Designing a minibinder against ImmR

The target was the HTH-type transcriptional regulator ImmR from Mediterraneibacter.

Target sequence: MANIQLADNLRRLRKQYNYTQAQIGKKLHITHQAYSNYETGVREPNLQLLAELSWIYHTSVDSLITQCCNAKNPSSVEVKNYFCIKIENSENDILLTKNEVNLLLKYRSAGEAERKLAHEALDFTER

Starting binder: SGTALLQAMVDVKEERIAYLQAMVVKMKAERDPDVKNYEHGVEMNKATVRRIKSIMREVEANQ

Folding the sequences together gives this model.
């Protein structure tokens, strides 16, 4: 599930490269609107899309899903009520809100039926 | 218990909507060309919240 940190990293990298959403969509072989849905969290990127983005931006998938919590320059994310999860042997952390932590805990405790409903509610490939 | 995960998803989505709405305000002030895409993202995330809440009502009705 993409979090606010991932959405911010995607926008930050795109702006750093001076790409429009239409241009990145073309590079990914998807529509402008389909890309916008990933950047705004309407849809969750799968691992293949993250790999393609990592190749486009010359970085790792790890770098797409993490952020430096060092206060010196937190890459324009407005850090408010975030939990910083340390990644061993990395300068970067995962930033999660309290609600995102609660979601993870509820997902881990949920039965298969409820998890399936959750995935169906988020996974609408056509609109 | 039957809807605890779904409610947690609503909470995260509403938080994302608030984040996107704050971004739209900032984008308008900066005349950022992405503003319409982000406004659309707000509406689409709201539609997802409505779908999740509809599923929650169905689950609660069948308890």
């Amino acid at each position: 599930m993409a979090n606010i940190q991932l959405a911010d990293n995607l926008r930050r990298l795109r702006k750093q490269y001076n790409y429009t959403q239409a241009q990145i969509g073309k590079k990914l072989h998807i529509t402008h609107q389909a890309y916008s849905n990933y950047e705004t969290g309407v849809r969750e990127p799968n691992l293949q899309l993250l790999a393609e983005l990592s190749w486009i931006y010359h970085t790792s998938v790890d770098s797409l899903i993490t952020q430096c919590c060092n206060a010196k320059n937190p890459s324009s994310v407005e850090v408010k009520n975030y939990f910083c999860i340390k990644i061993e042997n990395s300068e970067n952390d995962i930033l999660l809100t309290k609600n995102e932590v609660n979601l993870l805990l509820k997902y881990r405790s949920a039965g298969e039926a409820e998890r399936k409903l959750a995935h169906e509610a988020l996974d609408f490939t056509e609109r | 218990s039957g809807t605890a995960l779904l409610q947690a998803m609503v909470d995260v989505k509403e938080e994302r909507i608030a984040y996107l709405q704050a971004m739209v305000v900032k984008m308008k002030a900066e005349r950022d060309p992405d503003v319409k895409n982000y406004e659309h993202g707000v509406e689409m995330n709201k539609a997802t919240v409505r779908r999740i809440k509809s599923i929650m009502r169905e689950v609660e009705a069948n308890q």

Every structure and binding outcome here was predicted by computation, and none was measured.

The first candidate made the binder substitutions L5I, V12W and D34N, and it ranked about level with the start. Ile5 reached less of the target than leucine had, and Asn34 gave up salt bridges to the target's Arg11, Arg14 and Lys15. The bulky Trp12 found new target partners in Met1 and Leu122. Gains may have offset losses, and the starting design stayed.

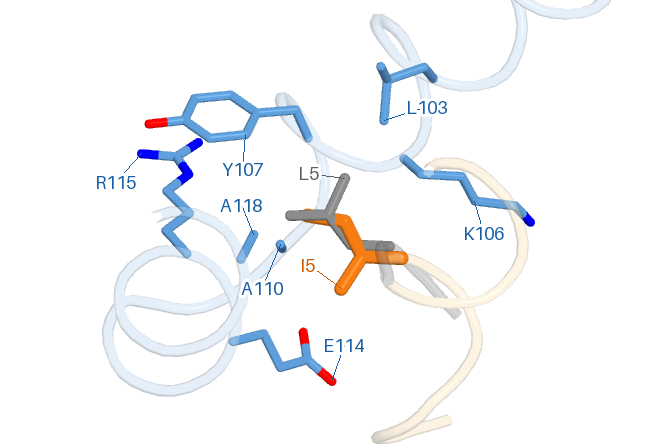
L5I near the target's Lys106, Tyr107 and Ala118, with the old side chain gray, the new one orange and target residues blue. Each close-up shows one of several predicted models, with close polar atoms joined by dashes; some don't hold up in repeat predictions, and the text doesn't count them.

A8V with M9I was predicted to be harmless, with no gain worth keeping. Val8 added the target's Asn102 to its neighbors Leu103 and Lys106, while Ile9 met the target's Ala118 and Leu122 as methionine had. Both positions seemed to tolerate a modest hydrophobic exchange.

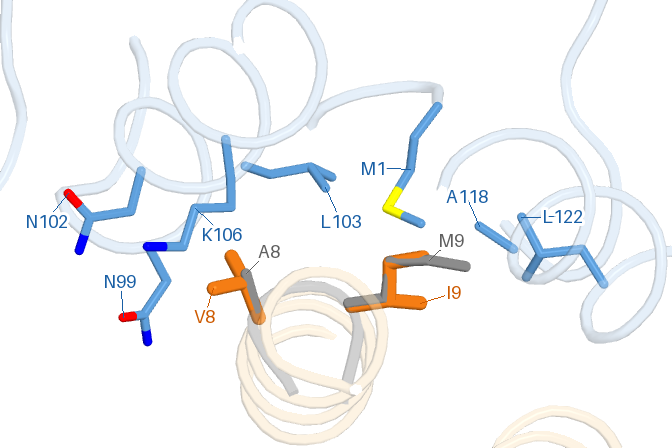
A8V and M9I beside the target's Asn102, Leu103, Lys106, Ala118 and Leu122.

Next came V12I and E15V, which were predicted to bind worse than the start. Ile12 kept the same partners. The binder's Glu15, however, had hydrogen-bonded to the target's Thr97 and rested against Asn99, and valine only grazed the latter. A short nonpolar side chain cannot make that bond, a plausible cost, although the larger Ile12 may also have contributed.

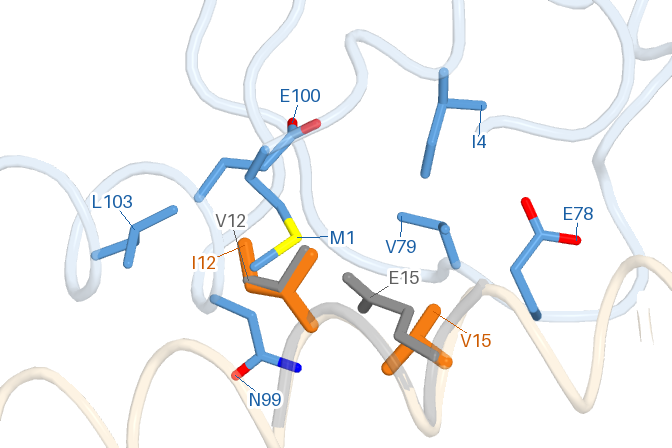
V12I and E15V with the target's Ile4, Asn99, Glu100 and Leu103.

The pair T3K and K13Y left predicted binding about the same and was set aside. Lys3 found no lasting partner. Tyr13 exchanged lysine's hydrogen bond to the backbone of the target's Gly41 for contact with its Leu122, perhaps an even trade of polar for nonpolar.

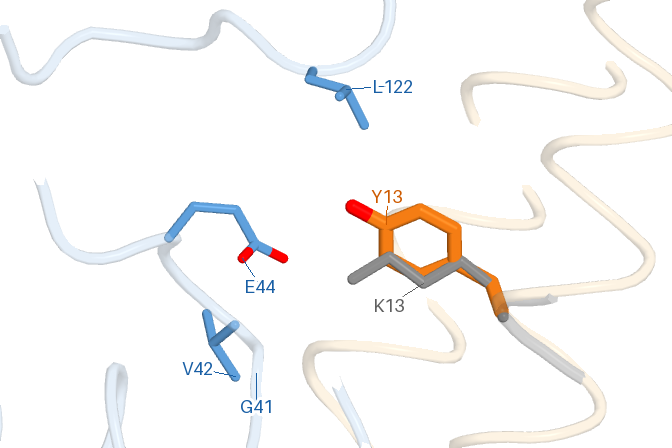
K13Y near the target's Gly41 and Leu122.

A candidate carrying S1V, E15Y and N45F ranked lower than the start. Tyr15 lost the hydrogen bond to the target's Thr97, and Phe45 lost the one to the backbone of its Thr40. Phe45 did lie against the target's Gly41 and Val42, and Val1 against Glu114, but that packing apparently could not replace the polar interactions.

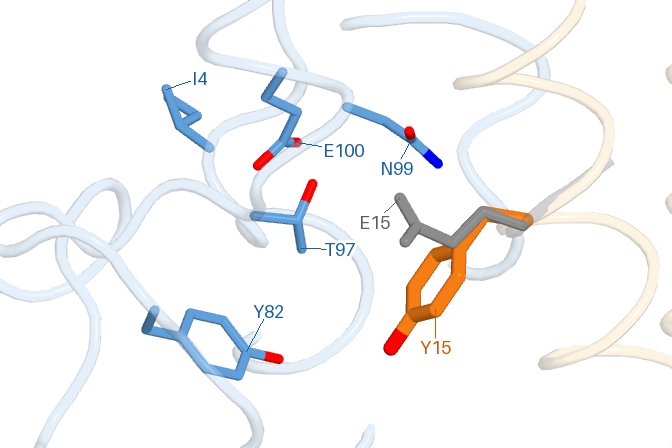
E15Y beside the target's Thr97, Asn99 and Glu100.

In the binder's second helix, T48P and R51Y made no clear difference to the ranking and were not kept. Pro48 met the target's Thr125, and Tyr51 added Ala121 to the existing contact with Phe124. Proline usually strains the middle of a helix, so any benefit from the added packing may have been canceled.

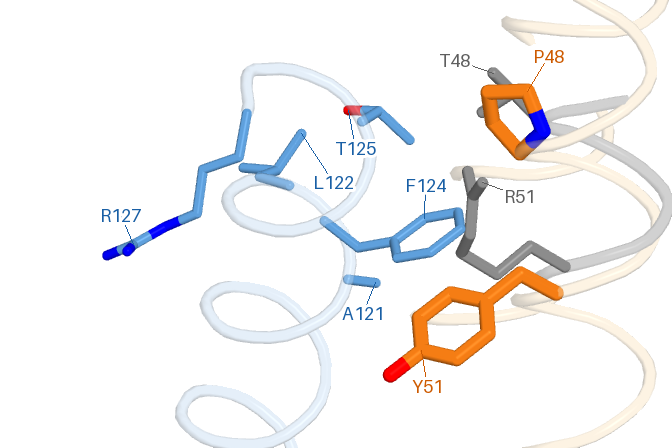
T48P and R51Y near the target's Ala121, Phe124 and Thr125.

S1D, L5S and L6H together were predicted to impair binding. The binder's Leu5 had nestled among the target's Lys106, Tyr107, Ala110 and Ala118, with Leu6 also against Ala118. None of the new residues held a steady contact. This patch probably needed nonpolar bulk, which a small polar serine could not supply.

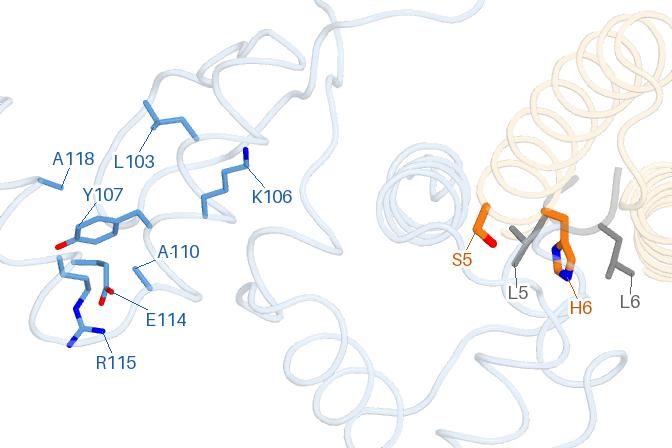
L5S and L6H by the target's Lys106, Tyr107, Ala110 and Ala118.

With N37D and M44N, the design was predicted to bind better than the start, and it became the best design so far. Asp37 kept the hydrogen bonds to the target's Gln21 and His32 and packed more fully against His32 and Ser36. Nearby, the binder's Asp34 gained a hydrogen bond to Gln21. Asn44 touched the target's Val42 as methionine had. A carboxylate is a good acceptor for such polar neighbors, so the contacts pointed toward position 37, though they could not separate the two substitutions.

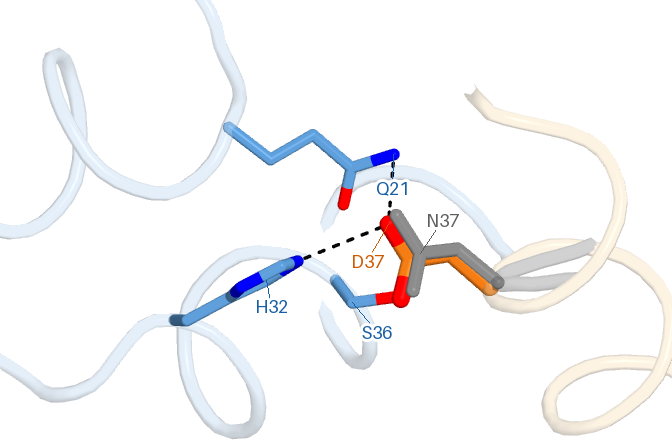
N37D among the target's Gln21, His32 and Ser36.

On that new background, V12L, R16Y and M23I gave a poorer predicted binder. Tyr16 spread over the target's Ile4, Ala7 and Thr40 but lost arginine's hydrogen bond to the backbone of Ala2. Ile23 no longer reached the target's Arg11, while Leu12 kept valine's partners. Long, flexible side chains may have suited positions 16 and 23, but no single substitution could be blamed.

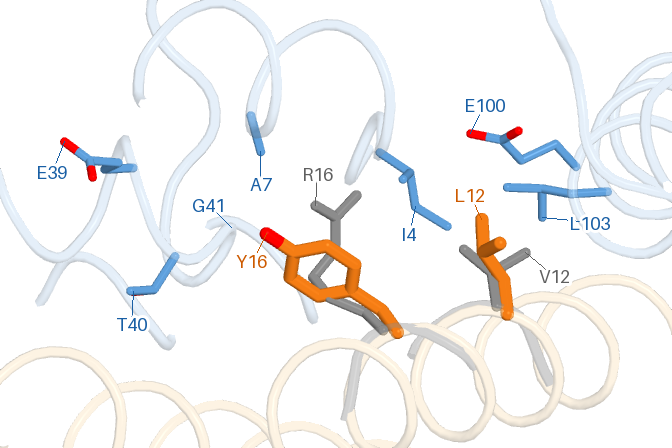
R16Y and V12L with the target's Ile4, Ala7, Thr40, Glu100 and Leu103.

The combination of A8L, N44M and I55Y ranked higher and was carried forward as the best design so far. Leu8 extended to the target's Asn102, and the restored Met44 still touched Val42. Ile55 had met only the target's Ala121, whereas tyrosine also covered Leu117 and hydrogen-bonded to Glu120. A ring tipped with a hydroxyl could suit that nonpolar patch with its acidic edge, although the gain belonged to the set as a whole.

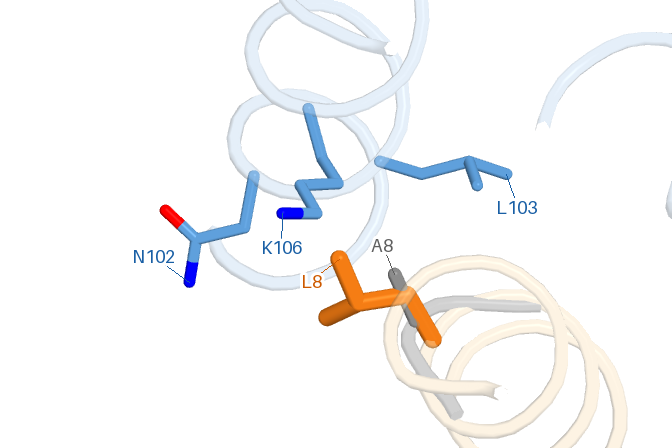
A8L beside the target's Asn102, Leu103 and Lys106.

Then came L8Y and L20I, predicted to bind far worse. Both kept their target partners, Asn102, Leu103 and Lys106 for position 8 and Thr40 for position 20. Elsewhere, the binder's Glu15 lost its packing against the target's Asn99, and Tyr55 lost its bond to Glu120. Crowding by the ring was possible, but the contacts did not explain so large a drop.

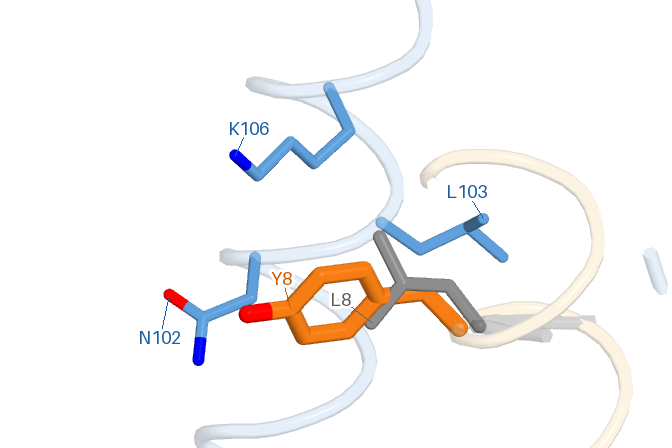
L8Y against the target's Asn102, Leu103 and Lys106.

Two reversions, D37N and Y55I, ranked far lower than the best design so far. Asn37 kept its hydrogen bonds but lost packing against the target's His32, and the bond between the binder's Asp34 and the target's Gln21 disappeared. Ile55 stayed against the target's Leu117 and Ala121 but had no hydroxyl for Glu120. Either loss could have mattered.

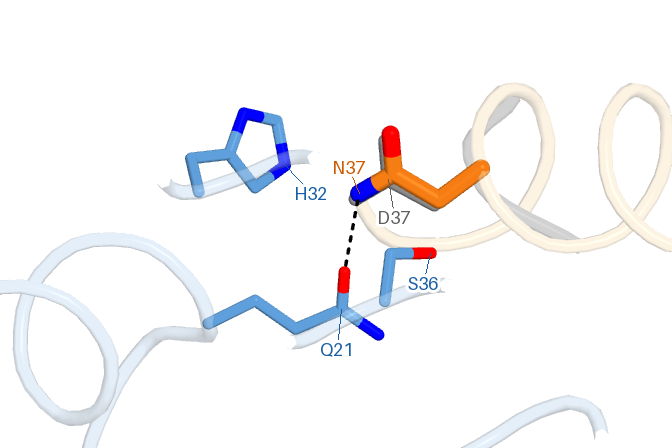
D37N with the target's Gln21, His32 and Ser36.

When Y55I was paired with H40R instead, predicted binding hardly changed, and the best design so far stood. The bond to the target's Glu120 was lost again, while Arg40 lay along the target's Gln33 and hydrogen-bonded to Ser36. This suggested that D37N had driven the previous drop, with one caution: Arg40 might have been compensating for the missing tyrosine.

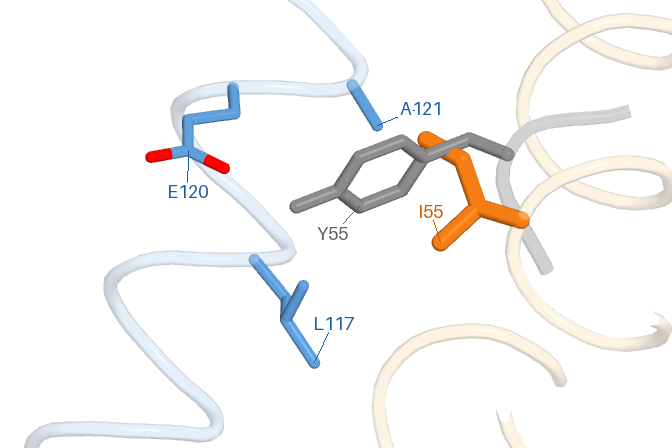
Y55I near the target's Leu117, Glu120 and Ala121.

L6P and L8A were predicted to improve binding, and this candidate became the best design so far. Leu6 had by then only brushed the target, whereas Pro6 settled against its Glu114. Proline is often tolerated in a helix's first turn, where its missing backbone NH matters little. Ala8 gave up the target's Asn102 but kept Leu103 and Lys106, so a large side chain was evidently dispensable there. Other contacts shifted both ways, leaving the source of the gain uncertain.

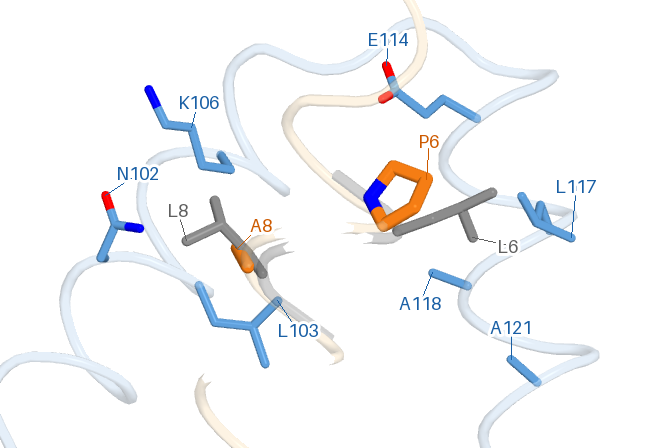
L8A and L6P with the target's Leu103, Lys106 and Glu114.

A candidate with V12K and G41L was a far poorer predicted binder, and it could not be placed reliably on the target. Val12 had sat against the target's Asn99, Glu100 and Leu103, and the binder's Gly41 had lain near the target's Thr40 and Val42. Burying a long charged lysine, or forcing leucine into glycine's space, could each have disrupted the fit, but there were no trustworthy new contacts to check.

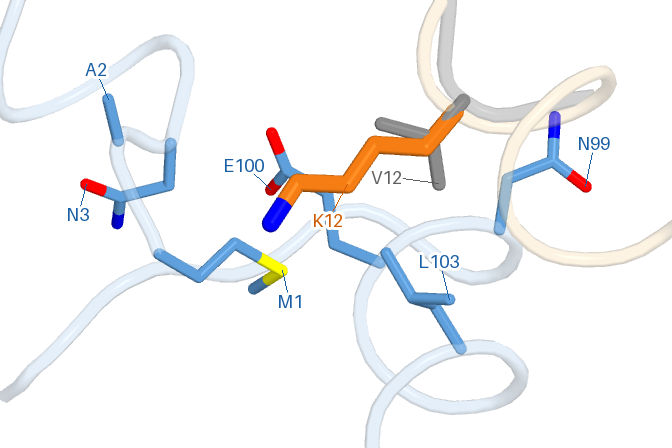
V12K laid onto the earlier design's pose, near the target's Asn99, Glu100 and Leu103.

V12I with Y19S was predicted to be harmful. Ile12 again kept valine's partners, but Ser19 lost the contact that tyrosine had made with the target's Ile4. Removing a ring from a hydrophobic neighbor was a likely cost, though isoleucine at position 12 had now appeared in two lower-ranked candidates.

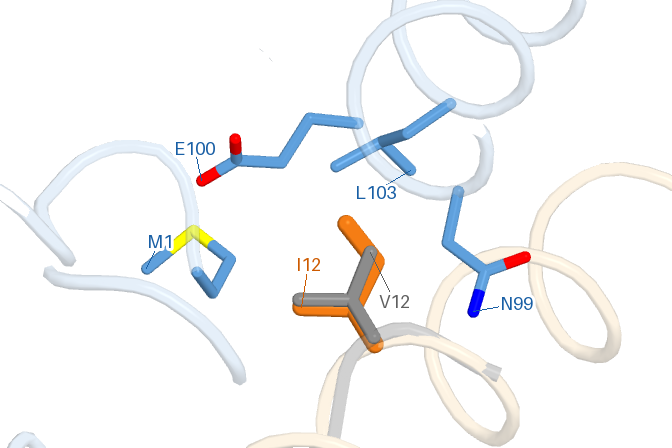
V12I beside the target's Asn99, Glu100 and Leu103.

The substitutions E15K and Y19F ranked far lower. You might have expected lysine to help, since the binder's Glu15 sat close to the target's negatively charged Glu100. But Lys15 lost the hydrogen bond to the target's Thr97 and the packing against Ile4, and Phe19 left Ile4 as well. Glutamate's specific fit seemed to outweigh the nearby repulsion, though the lost tyrosine hydroxyl may have shared the blame.

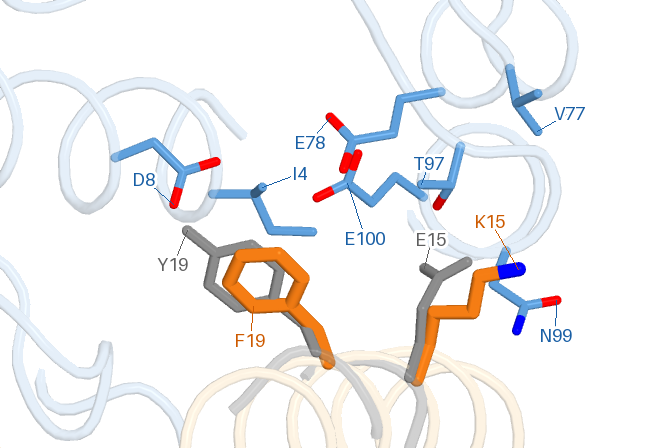
E15K and Y19F with the target's Ile4, Glu78, Thr97, Asn99 and Glu100.

Y19V and D37E were predicted to bind worse. Val19 touched the target's Val77 instead of Ile4. Glu37 kept the charge and the neighbors but lost the hydrogen bonds to the target's Gln21 and His32, and the binder's Asp34 lost its bond to Gln21 too. An extra methylene may have carried the carboxylate out of position, suggesting that length mattered alongside charge.

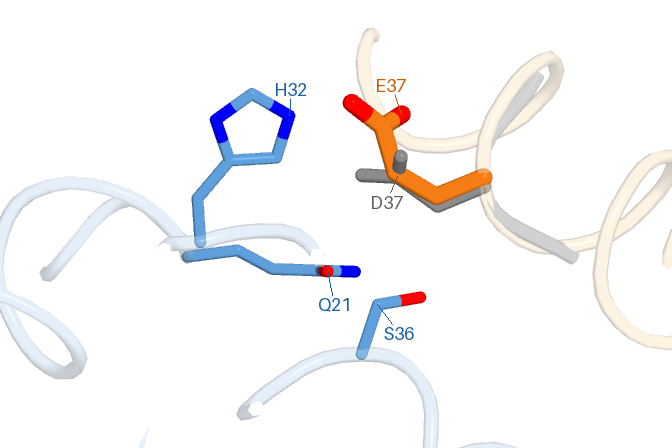
D37E among the target's Gln21, His32 and Ser36.

With V12L and R51K, the candidate ranked lower. Binder position 51 had no lasting target contact before or after, while Leu12 lost valine's contact with the target's Leu103. That made position 12 the likelier cause, perhaps because leucine's longer shape fitted the site less well.

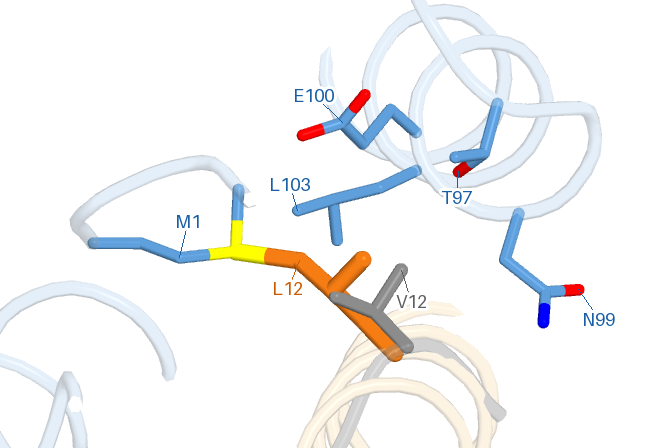
V12L near the target's Asn99, Glu100 and Leu103.

The best design overall was therefore the one reached with L6P and L8A. It differed from the start by L6P, N37D and I55Y, since positions 8 and 44 had returned to their original residues. It was predicted to bind far better than the start, with a confidently modelled interface.

Final binder: SGTALPQAMVDVKEERIAYLQAMVVKMKAERDPDVKDYEHGVEMNKATVRRIKSYMREVEANQ

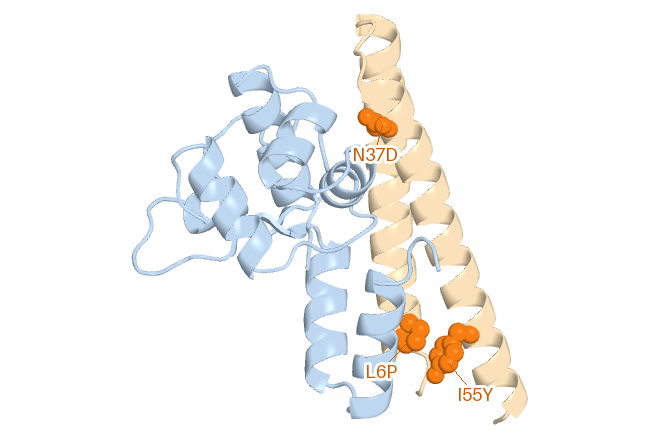
The final complex, with the target pale blue, the binder pale orange and the side chains that differ from the start as orange spheres.

So what did this target want from a binder? Along the first helix, the predictions favored a hydrophobic residue at position 5 against the target's Tyr107 and Ala118, and a compact valine at 12 against Leu103, with proline at 6 and alanine at 8 doing well together. They favored keeping Glu15 for its bond to the target's Thr97, Arg16 for the target's N-terminal backbone, and Tyr19 for its Ile4.

Further along the binder, the clearest preference was for a short carboxylate, Asp37, facing the target's Gln21 and His32. The binder's Asp32 and Asp34 paired with the target's basic patch around Arg11 and Lys15, and Tyr55 covered its Leu117, although Asp34 and Tyr55 were each replaced in a candidate that held its rank.

The predictions went against candidates that made positions 5 and 6 polar, replaced Glu15, Tyr19 or Asp37, combined Tyr8 with Ile20, or combined Lys12 with Leu41. Every candidate with isoleucine or leucine at 12 also ranked lower, though one with tryptophan did not, so size alone was no guide. Because the substitutions always came in groups, each of these preferences remained an inference.